# Substitutions at an antibody interface with a response regulator

The target is a response regulator receiver protein from Verrucomicrobiota.

Target sequence: MHTVKPILLVEDNEDDVFFMKRAAKTAEIADPLLVATDGQEAIDFLSGTGIYADRDKYPIPSLVLLDLKLPRKSGHEVLQWIRAQSQFKTLIVIILSTSREGRDVELAYQSGANSYLVKPTGSPQLTEMARSLKDYWLKQNVFAP

Starting antibody Fv, numbered sequentially along each chain: VH: EVQLQQSGAELVKAGASVKLSCPASGLSFYLNAAHWVKQRPEQGLEWIGRIDLQIGFKKFDPKFQGKATITADTSSNTAYLQLSSLTSEDTAVYYCARGVLSILSYWGQGTTLTVSS VL: DIQMTQSSSSFSVSLGDRVTITCKATEDIALRLAWYQQKPGSAPRLLISGANKLETGVPSRFSGSGSGKDYTLSITSLQTEDVATYYCQQYGSLIITFGGGTKLEIK

Here is the predicted structure of the unmutated complex.
């Protein structure tokens, strides 16, 4: 059985989650968009802890969209944890944040982010980002068997 | 249609500086990195560095730190490569390229730089 | 600093041959590998990304394989237009590197 791997969105703001899901639908992204609402939930998802042990329901994602400002564990802490796991050294992690601060950008790349995108503030720009994700980023997702 | 139209050939004296340009059209803003690649006559490809156009983050191969400066103008979707203190070792074709995940999906035609003594 | 080695700098080939070009990384790059074709006087052209994903418009006689540190580009039934230099490139880190290139020459 071939399972389409999900995109994991790590985002605590429910409005941002709503608008991202809408943009993904408008862009016709076929990949399921699963949500973790804080940094610890993202770690639990990726590690397969608790309810996330059911990998048929919660497959390892092909790509992570990671906000920096999160409850419990910050996005920087989540990214650092991800890269400490040998199984996730190839996982594509894109920082999606409102922050333009040079320190945040530099730390994200030093910690192993694949890219850093600033969140769009308008619906047309969010849809453009979702289409670019579909057309460029998602087609580059390759995992070893 | 994607077009990367690099600036024309340069003949420059040793010791001088040069600035090469690579305006792009037809590319999504979210193709967020511009790269520069050097190729000396009859030699392989050498990556110089990149700039993330949205946020200005730069990364260079260590052997080009101090030699190369990469900048961008996001309003014109143009990347620039500046080379300083030119020597004969800088004689090469310089390519610009754009893509995501450091996959170089779109390439300019190359700019030939000749450094004379 | 991930270095890439293409063990052969050139091959003498005949039209119709199956050609295999190898590329080795100094550390595991987990399929973060691209292949480029360059003809004399032209810019490189992306053929394959993710070790095995053929770019749109690239003939199906090209294929890529490998994992870990070891990768190959295969050309079945070599055509005249395939005579070129082929480069691998890793993107497993922020500092990317190319292999030295493998040039195909007609016998």
């Amino acid at each position: 059985m071939h399972t389409v791997k999900p995109i994991l969105l790590v985002e605590d703001n429910e409005d941002d989650v709503f608008f991202m899901k809408r943009a993904a639908k408008t862009a016709e992204i076929a990949d399921p968009l699963l949500v973790a609402t804080d940094g610890q939930e993202a770690i639990d998802f990726l590690s397969g802890t608790g309810i996330y042990a059911d990998r048929d329901k919660y497959p390892i994602p092909s790509l992570v969209l990671l906000d920096l400002k999160l409850p419990r564990k910050s996005g920087h802490e989540v990214l650092q944890w991800i890269r400490a796991q040998s199984q996730f050294k190839t996982l594509i992690v894109i920082i999606l944040s409102t922050s333009r601060e040079g320190r945040d950008v530099e730390l994200a790349y030093q910690s192993g982010a694949n890219s850093y995108l600033v969140k769009p503030t308008g619906s047309p720009q969010l849809t453009e980002m979702a289409r670019s994700l579909k057309d460029y980023w998602l087609k580059q997702n390759v995992f070893a068997p | 249609e994607v077009q990367l139209q690099q600036s024309g050939a340069e003949l420059v004296k040793a010791g001088a500086s040069v600035k090469l340009s690579c305006p792009a059209s037809g590319l999504s803003f979210y193709l967020n990195a511009a790269h520069w690649v050097k190729q000396r006559p009859e030699q392989g490809l050498e990556w110089i560095g990149r700039i993330d156009l949205q946020i200005g983050f730069k990364k260079f191969d260590p052997k080009f730190q101090g030699k190369a400066t990469i900048t961008a103008d996001t309003s014109s979707n143009t990347a620039y490569l500046q080379l300083s203190s030119l020597t004969s070792e800088d004689t090469a074709v310089y390519y610009c390229a754009r893509g995501v995940l450091s996959i170089l999906s779109y390439w300019g035609q190359g700019t030939t730089l000749t450094v004379s003594s | 600093d991930i270095q890439m080695t293409q063990s052969s700098s050139s091959f003498s080939v005949s039209l119709g041959d199956r050609v295999t070009i190898t590329c080795k990384a100094t550390e595991d790059i987990a399929l973060r590998l691209a292949w480029y074709q360059q003809k004399p006087g032209s810019a490189p052209r992306l053929l394959i990304s993710g070790a095995n994903k053929l770019e749109t418009g690239v003939p199906s006689r090209f294929s890529g394989s490998g994992s870990g540190k070891d990768y190959t580009l295969s050309i079945t039934s070599l055509q005249t237009e395939d005579v070129a230099t082929y480069y691998c490139q890793q993107y497993g880190s922020l500092i990317i590197t190319f292999g030295g290139g493998t040039k195909l020459e007609i016998k």

All structures and binding outcomes here are computed, not measured.

## 1. Heavy-chain Ile55Tyr and light-chain Lys53Trp

In the starting design, our first parent, heavy-chain Ile55 rests against target Val105 and Tyr116, while light-chain Lys53 hydrogen-bonds to the backbone of target Asn141. The predicted verdict is a large loss. No reliable complex emerges, so neither bulky ring can be singled out.

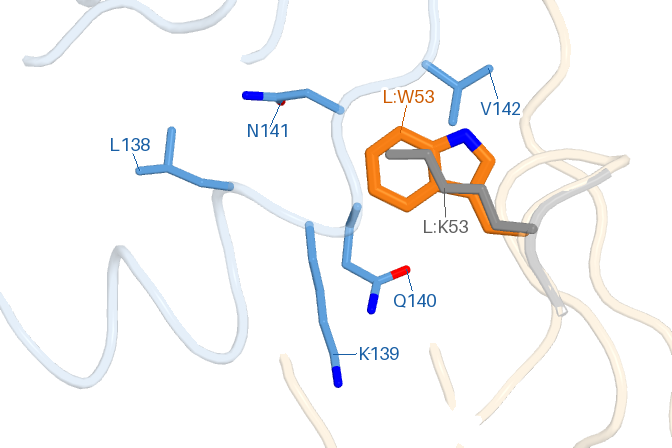
Light-chain Lys53Trp overlaid on the parent's pose, with the old side chain gray, the new one orange and target residues, including Asn141, blue. In every panel, a dashed line is a polar contact in that particular model; a bond that most other predictions lack is treated as absent in the text.

## 2. Heavy-chain Tyr30His, Phe57Trp and Val100Leu

Tyr30 touches target Pro120, Glu128 and Met129; Phe57 touches target Val105 and Tyr109; Val100 touches target Tyr136 and Trp137. Introduce these substitutions and predicted binding declines sharply. The mutant cannot be placed with confidence, perhaps because three packing sites change together.

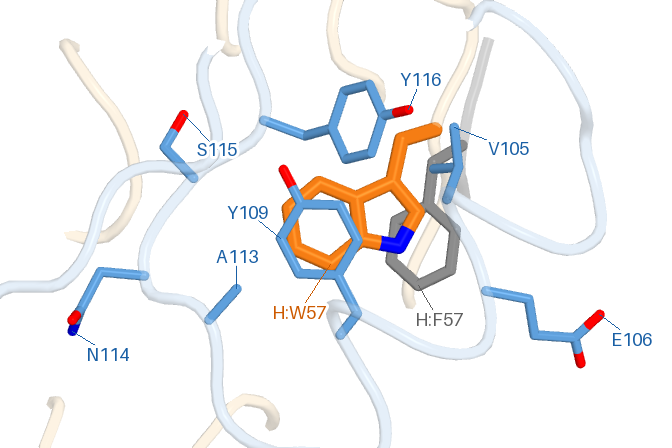
Heavy-chain Phe57Trp overlaid on the parent's pose, near target Val105 and Tyr109.

## 3. Heavy-chain Tyr30His and Phe57Tyr

The same two rings change, beside target Met129 and Val105 respectively. With this pair installed, the binder is expected to be far inferior. Again there is no dependable pose, so heavy-chain Val100Leu is not needed for such a loss.

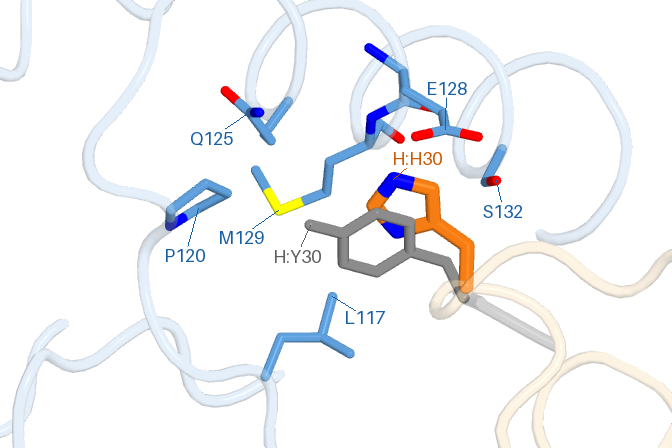
Heavy-chain Tyr30His with target Pro120, Glu128 and Met129.

## 4. Heavy-chain Tyr30Leu and Phe57Met

Nonaromatic hydrophobic residues now replace both rings at those patches. For this mutant, predicted binding deteriorates greatly. No convincing complex forms, suggesting that hydrophobicity alone is insufficient at one or both positions.

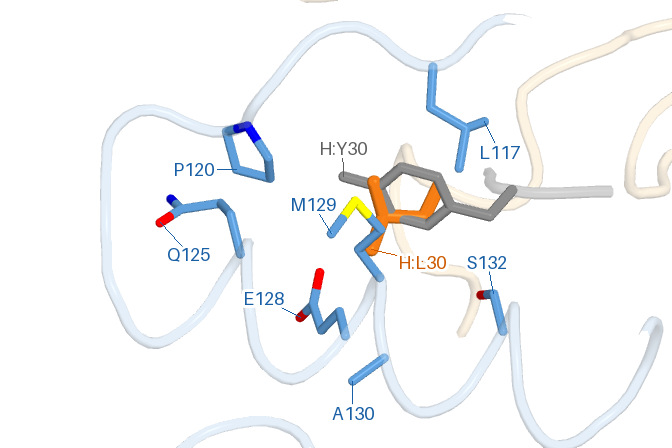
Heavy-chain Tyr30Leu with target Leu117, Pro120 and Met129.

## 5. Heavy-chain Tyr30Thr and light-chain Arg32Asp

Heavy-chain Tyr30 covers the patch around target Pro120. Light-chain Arg32 touches target Ile92 and hydrogen-bonds to the backbone of target Thr90. In prediction, this mutant looks much worse than the parent. Its placement is uncertain; the missing ring or the reversed charge could be responsible.

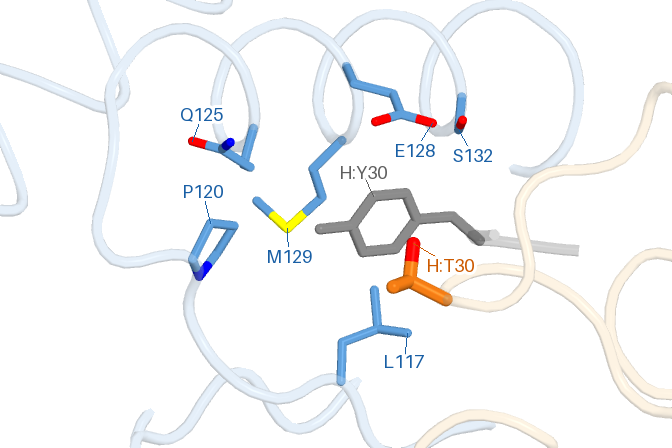
Heavy-chain Tyr30Thr overlaid on the parent's pose, near target Pro120 and Met129.

## 6. Heavy-chain Leu31Phe and light-chain Glu55Ala

Leu31, in CDR-H1, touches target Tyr136, while Glu55, in CDR-L2, has no consistent target contact. The predicted verdict is a gain, and this mutant becomes the parent.

In a shifted pose, heavy-chain Phe31 meets target Ile94, Ser115, Leu117, Ser132, Leu133, Tyr136 and Trp137. Heavy-chain Tyr30 gains a hydrogen bond to the backbone of target Gln125, though light-chain Arg32 nears the like charge of target Arg83. The new ring probably fills a largely hydrophobic pocket. Light-chain Ala55 makes no steady contact, but an indirect contribution remains possible.

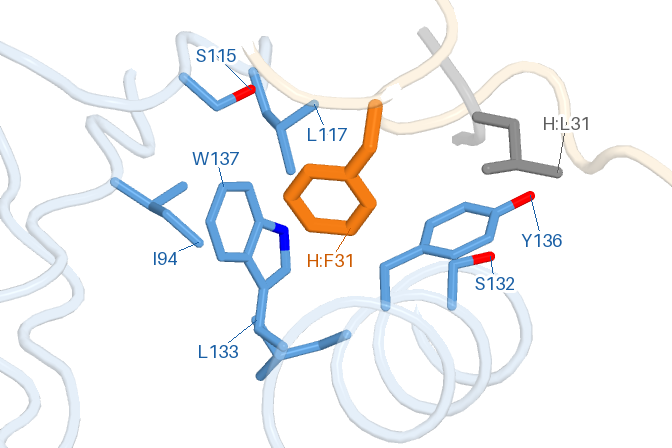
Heavy-chain Leu31Phe with target Ile94, Leu117, Leu133, Tyr136 and Trp137.

## 7. Heavy-chain Tyr30Phe and Ile55Val

Besides its bond to target Gln125, Tyr30 touches target Leu117, Pro120, Glu128 and Met129. Ile55 touches target Val105, Tyr116 and Val118. Trim both side chains and predicted binding improves, giving a new parent.

Phe30 keeps the packing without the hydrogen bond, which therefore seems dispensable, and Val55 retains target Val105 and Tyr116. As the pose shifts, light-chain Ala30 and Arg32 regain target Thr90, while heavy-chain Phe31 loses part of its pocket. These mixed changes do not clearly explain the gain.

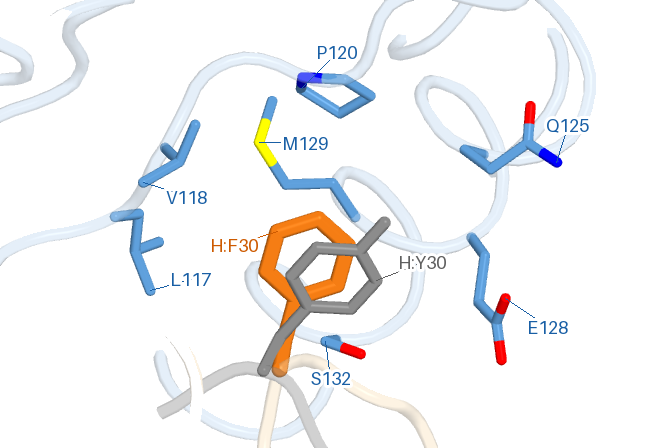
Heavy-chain Tyr30Phe with target Pro120, Gln125 and Met129.

## 8. Heavy-chain Ser28Pro, Val55Phe and Phe57Trp

Ser28 touches target Glu128 and hydrogen-bonds to target Ser132. Val55 and Phe57 together cover target Val105, Glu106, Tyr109 and Tyr116. With these substitutions installed, the binder is predicted to be far inferior. It finds no reliable pose. Proline removes a hydroxyl and constrains the backbone, while the larger rings may crowd CDR-H2.

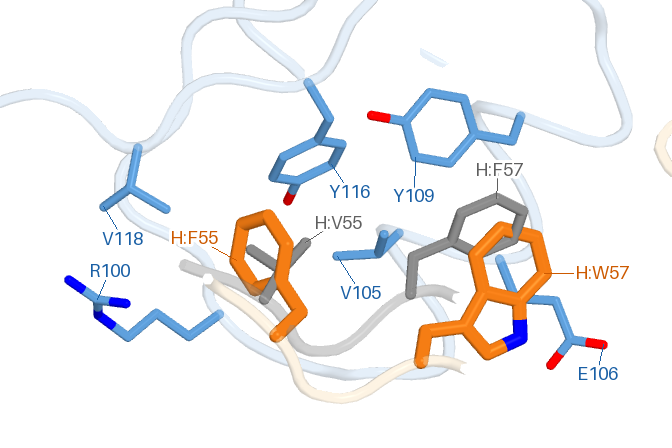
Heavy-chain Val55Phe and Phe57Trp with target Val105, Tyr109 and Tyr116.

## 9. Heavy-chain Asn32Trp and Leu101Glu, light-chain Thr56Leu

Only Leu101, in CDR-H3, has steady contacts, with target Ile92 and Asn114. For this mutant, predicted binding improves greatly, and it becomes the parent.

Heavy-chain Trp32 lies against target Tyr136, and heavy-chain Glu101 hydrogen-bonds to target Asn114 and touches target Trp137. Light-chain Leu56 has no lasting contact. The pose shifts, restoring heavy-chain Phe31 to target Ile94, Ser115 and Leu117 at the cost of some CDR-H2 packing. Added aromatic contact and an acceptor for the asparagine amide plausibly both help, but no substitution is tested alone.

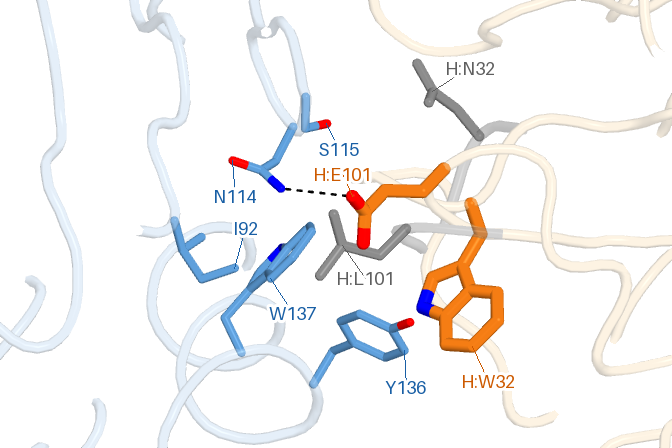
Heavy-chain Leu101Glu and Asn32Trp with target Asn114, Tyr136 and Trp137.

## 10. Heavy-chain Arg50Ile and Lys59Arg

Arg50 only grazes target Tyr109, while Lys59 forms a salt bridge with target Glu106. The computed verdict is a large loss, with no trustworthy complex. Position 59 keeps its charge, so altered salt-bridge geometry or a structural role for Arg50 may matter.

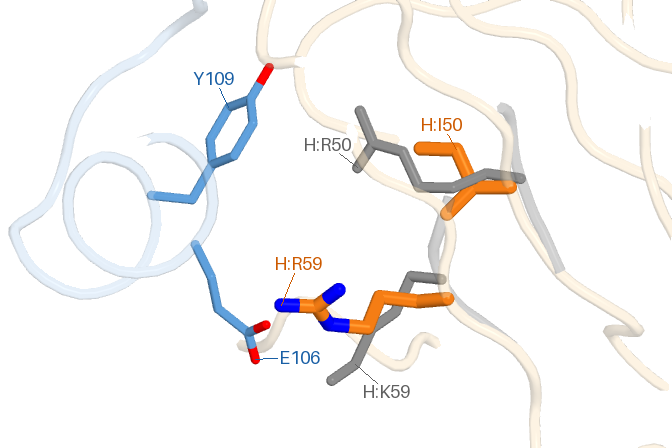
Heavy-chain Lys59Arg and Arg50Ile overlaid on the parent's pose, near target Glu106 and Tyr109.

## 11. Heavy-chain Val55Leu and Val100Met

Val55 lies along target Tyr116, Leu117 and Val118, and its backbone hydrogen-bonds to target Arg100. Heavy-chain Val100 touches target Tyr136 and Trp137. Lengthen both valines and predicted binding falls steeply. The antibody moves, leaving Leu55 against target Val35 and Met100 without a steady partner. The original site may not accommodate one or both new shapes.

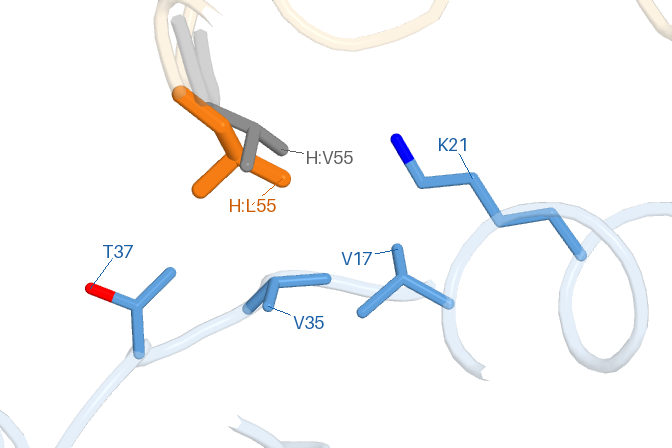
Heavy-chain Val55Leu, with the parent overlaid on the mutant's pose, near target Val35.

## 12. Heavy-chain Phe31Trp and Phe57Val

Phe31 occupies the pocket around target Leu117, Leu133 and Trp137, while Phe57 touches target Val105 and Glu106. With this pair in place, we expect a far weaker binder. Its pose is unresolved; tryptophan may overfill the pocket, and valine may fall short of the target helix.

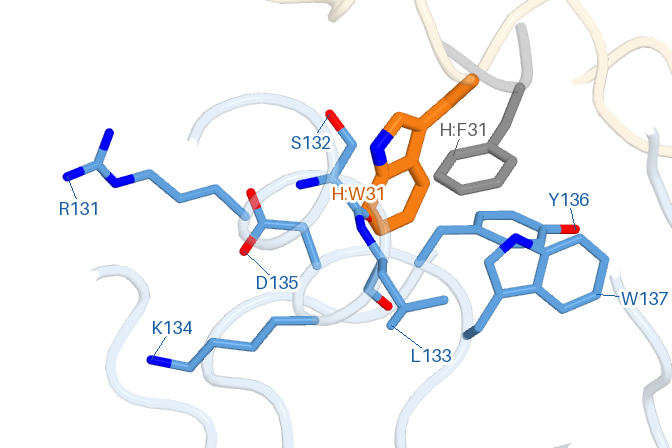
Heavy-chain Phe31Trp overlaid on the parent's pose, near target Leu133, Tyr136 and Trp137.

## 13. Heavy-chain Phe31Ile and light-chain Leu56Ile

The pocket residue changes again, alongside a light-chain residue with no steady target contact. For this mutant, modelled binding deteriorates severely, and no credible complex appears. Because the light-chain substitution is conservative, losing the flat ring is the likelier cause.

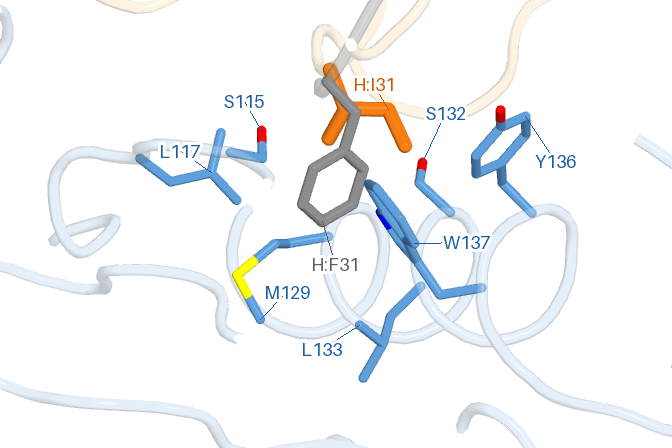
Heavy-chain Phe31Ile overlaid on the parent's pose, near target Leu117, Leu133 and Trp137.

## 14. Heavy-chain Trp32Val and Phe57Arg

Trp32 rests on target Tyr136, and Phe57 on target Val105 and Glu106. Computationally, this mutant looks much worse than the parent. It has no well-defined pose. Lost aromatic packing may outweigh any attraction between arginine and target Glu106.

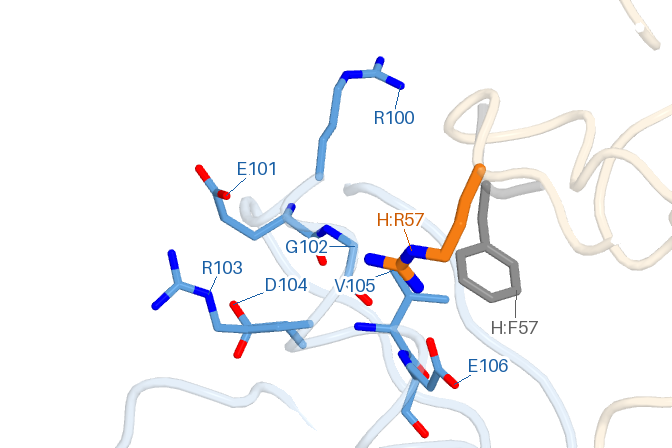
Heavy-chain Phe57Arg overlaid on the parent's pose, near target Val105 and Glu106.

## 15. Heavy-chain Phe31Met, Arg50Gln and Asp52Glu

Phe31 fills its pocket, Arg50 brushes target Tyr109, and Asp52 hydrogen-bonds to that same tyrosine. The predicted verdict is a large loss. Without a reliable pose the cause is unclear, though flexible methionine may fit poorly and glutamate may overshoot the hydrogen bond.

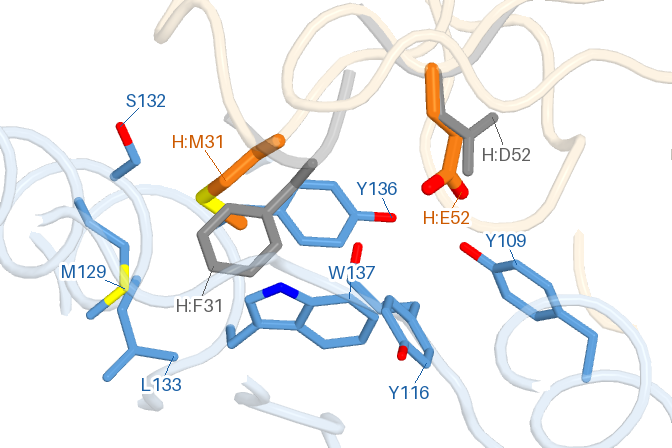
Heavy-chain Phe31Met and Asp52Glu overlaid on the parent's pose, near target Tyr109, Leu133 and Trp137.

## The final design and what the target wants

Mutant 9 is the best overall, predicted to bind far better than the start. It carries heavy-chain Tyr30Phe, Leu31Phe, Asn32Trp, Ile55Val and Leu101Glu, plus light-chain Glu55Ala and Thr56Leu.

Final sequence: VH: EVQLQQSGAELVKAGASVKLSCPASGLSFFFWAAHWVKQRPEQGLEWIGRIDLQVGFKKFDPKFQGKATITADTSSNTAYLQLSSLTSEDTAVYYCARGVESILSYWGQGTTLTVSS VL: DIQMTQSSSSFSVSLGDRVTITCKATEDIALRLAWYQQKPGSAPRLLISGANKLALGVPSRFSGSGSGKDYTLSITSLQTEDVATYYCQQYGSLIITFGGGTKLEIK

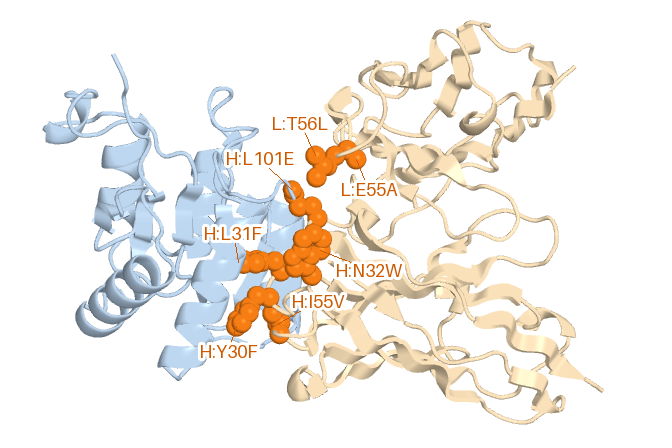
The final complex, with the target pale blue, the binder pale orange and side chains that differ from the start as orange spheres.

The predictions favor an interface carried mainly by the heavy chain, with an aromatic CDR-H1: Phe30 against target Pro120 and Met129, Phe31 between the target's strands and helix, and Trp32 on target Tyr136. They also favor compact valines at heavy-chain 55 and 100, and phenylalanine at heavy-chain 57 against target Val105. Polar partners complete the site, with heavy-chain Ser28, Asp52, Lys59 and Glu101 meeting target Ser132, Tyr109, Glu106 and Asn114 respectively, and heavy-chain Gln54 bonding to the backbone of target Val118.

The predictions argue against replacing the six-membered rings at heavy-chain 30 and 31, enlarging heavy-chain 55, or changing heavy-chain Phe57. Since every mutant combines substitutions, each of these preferences remains an inference.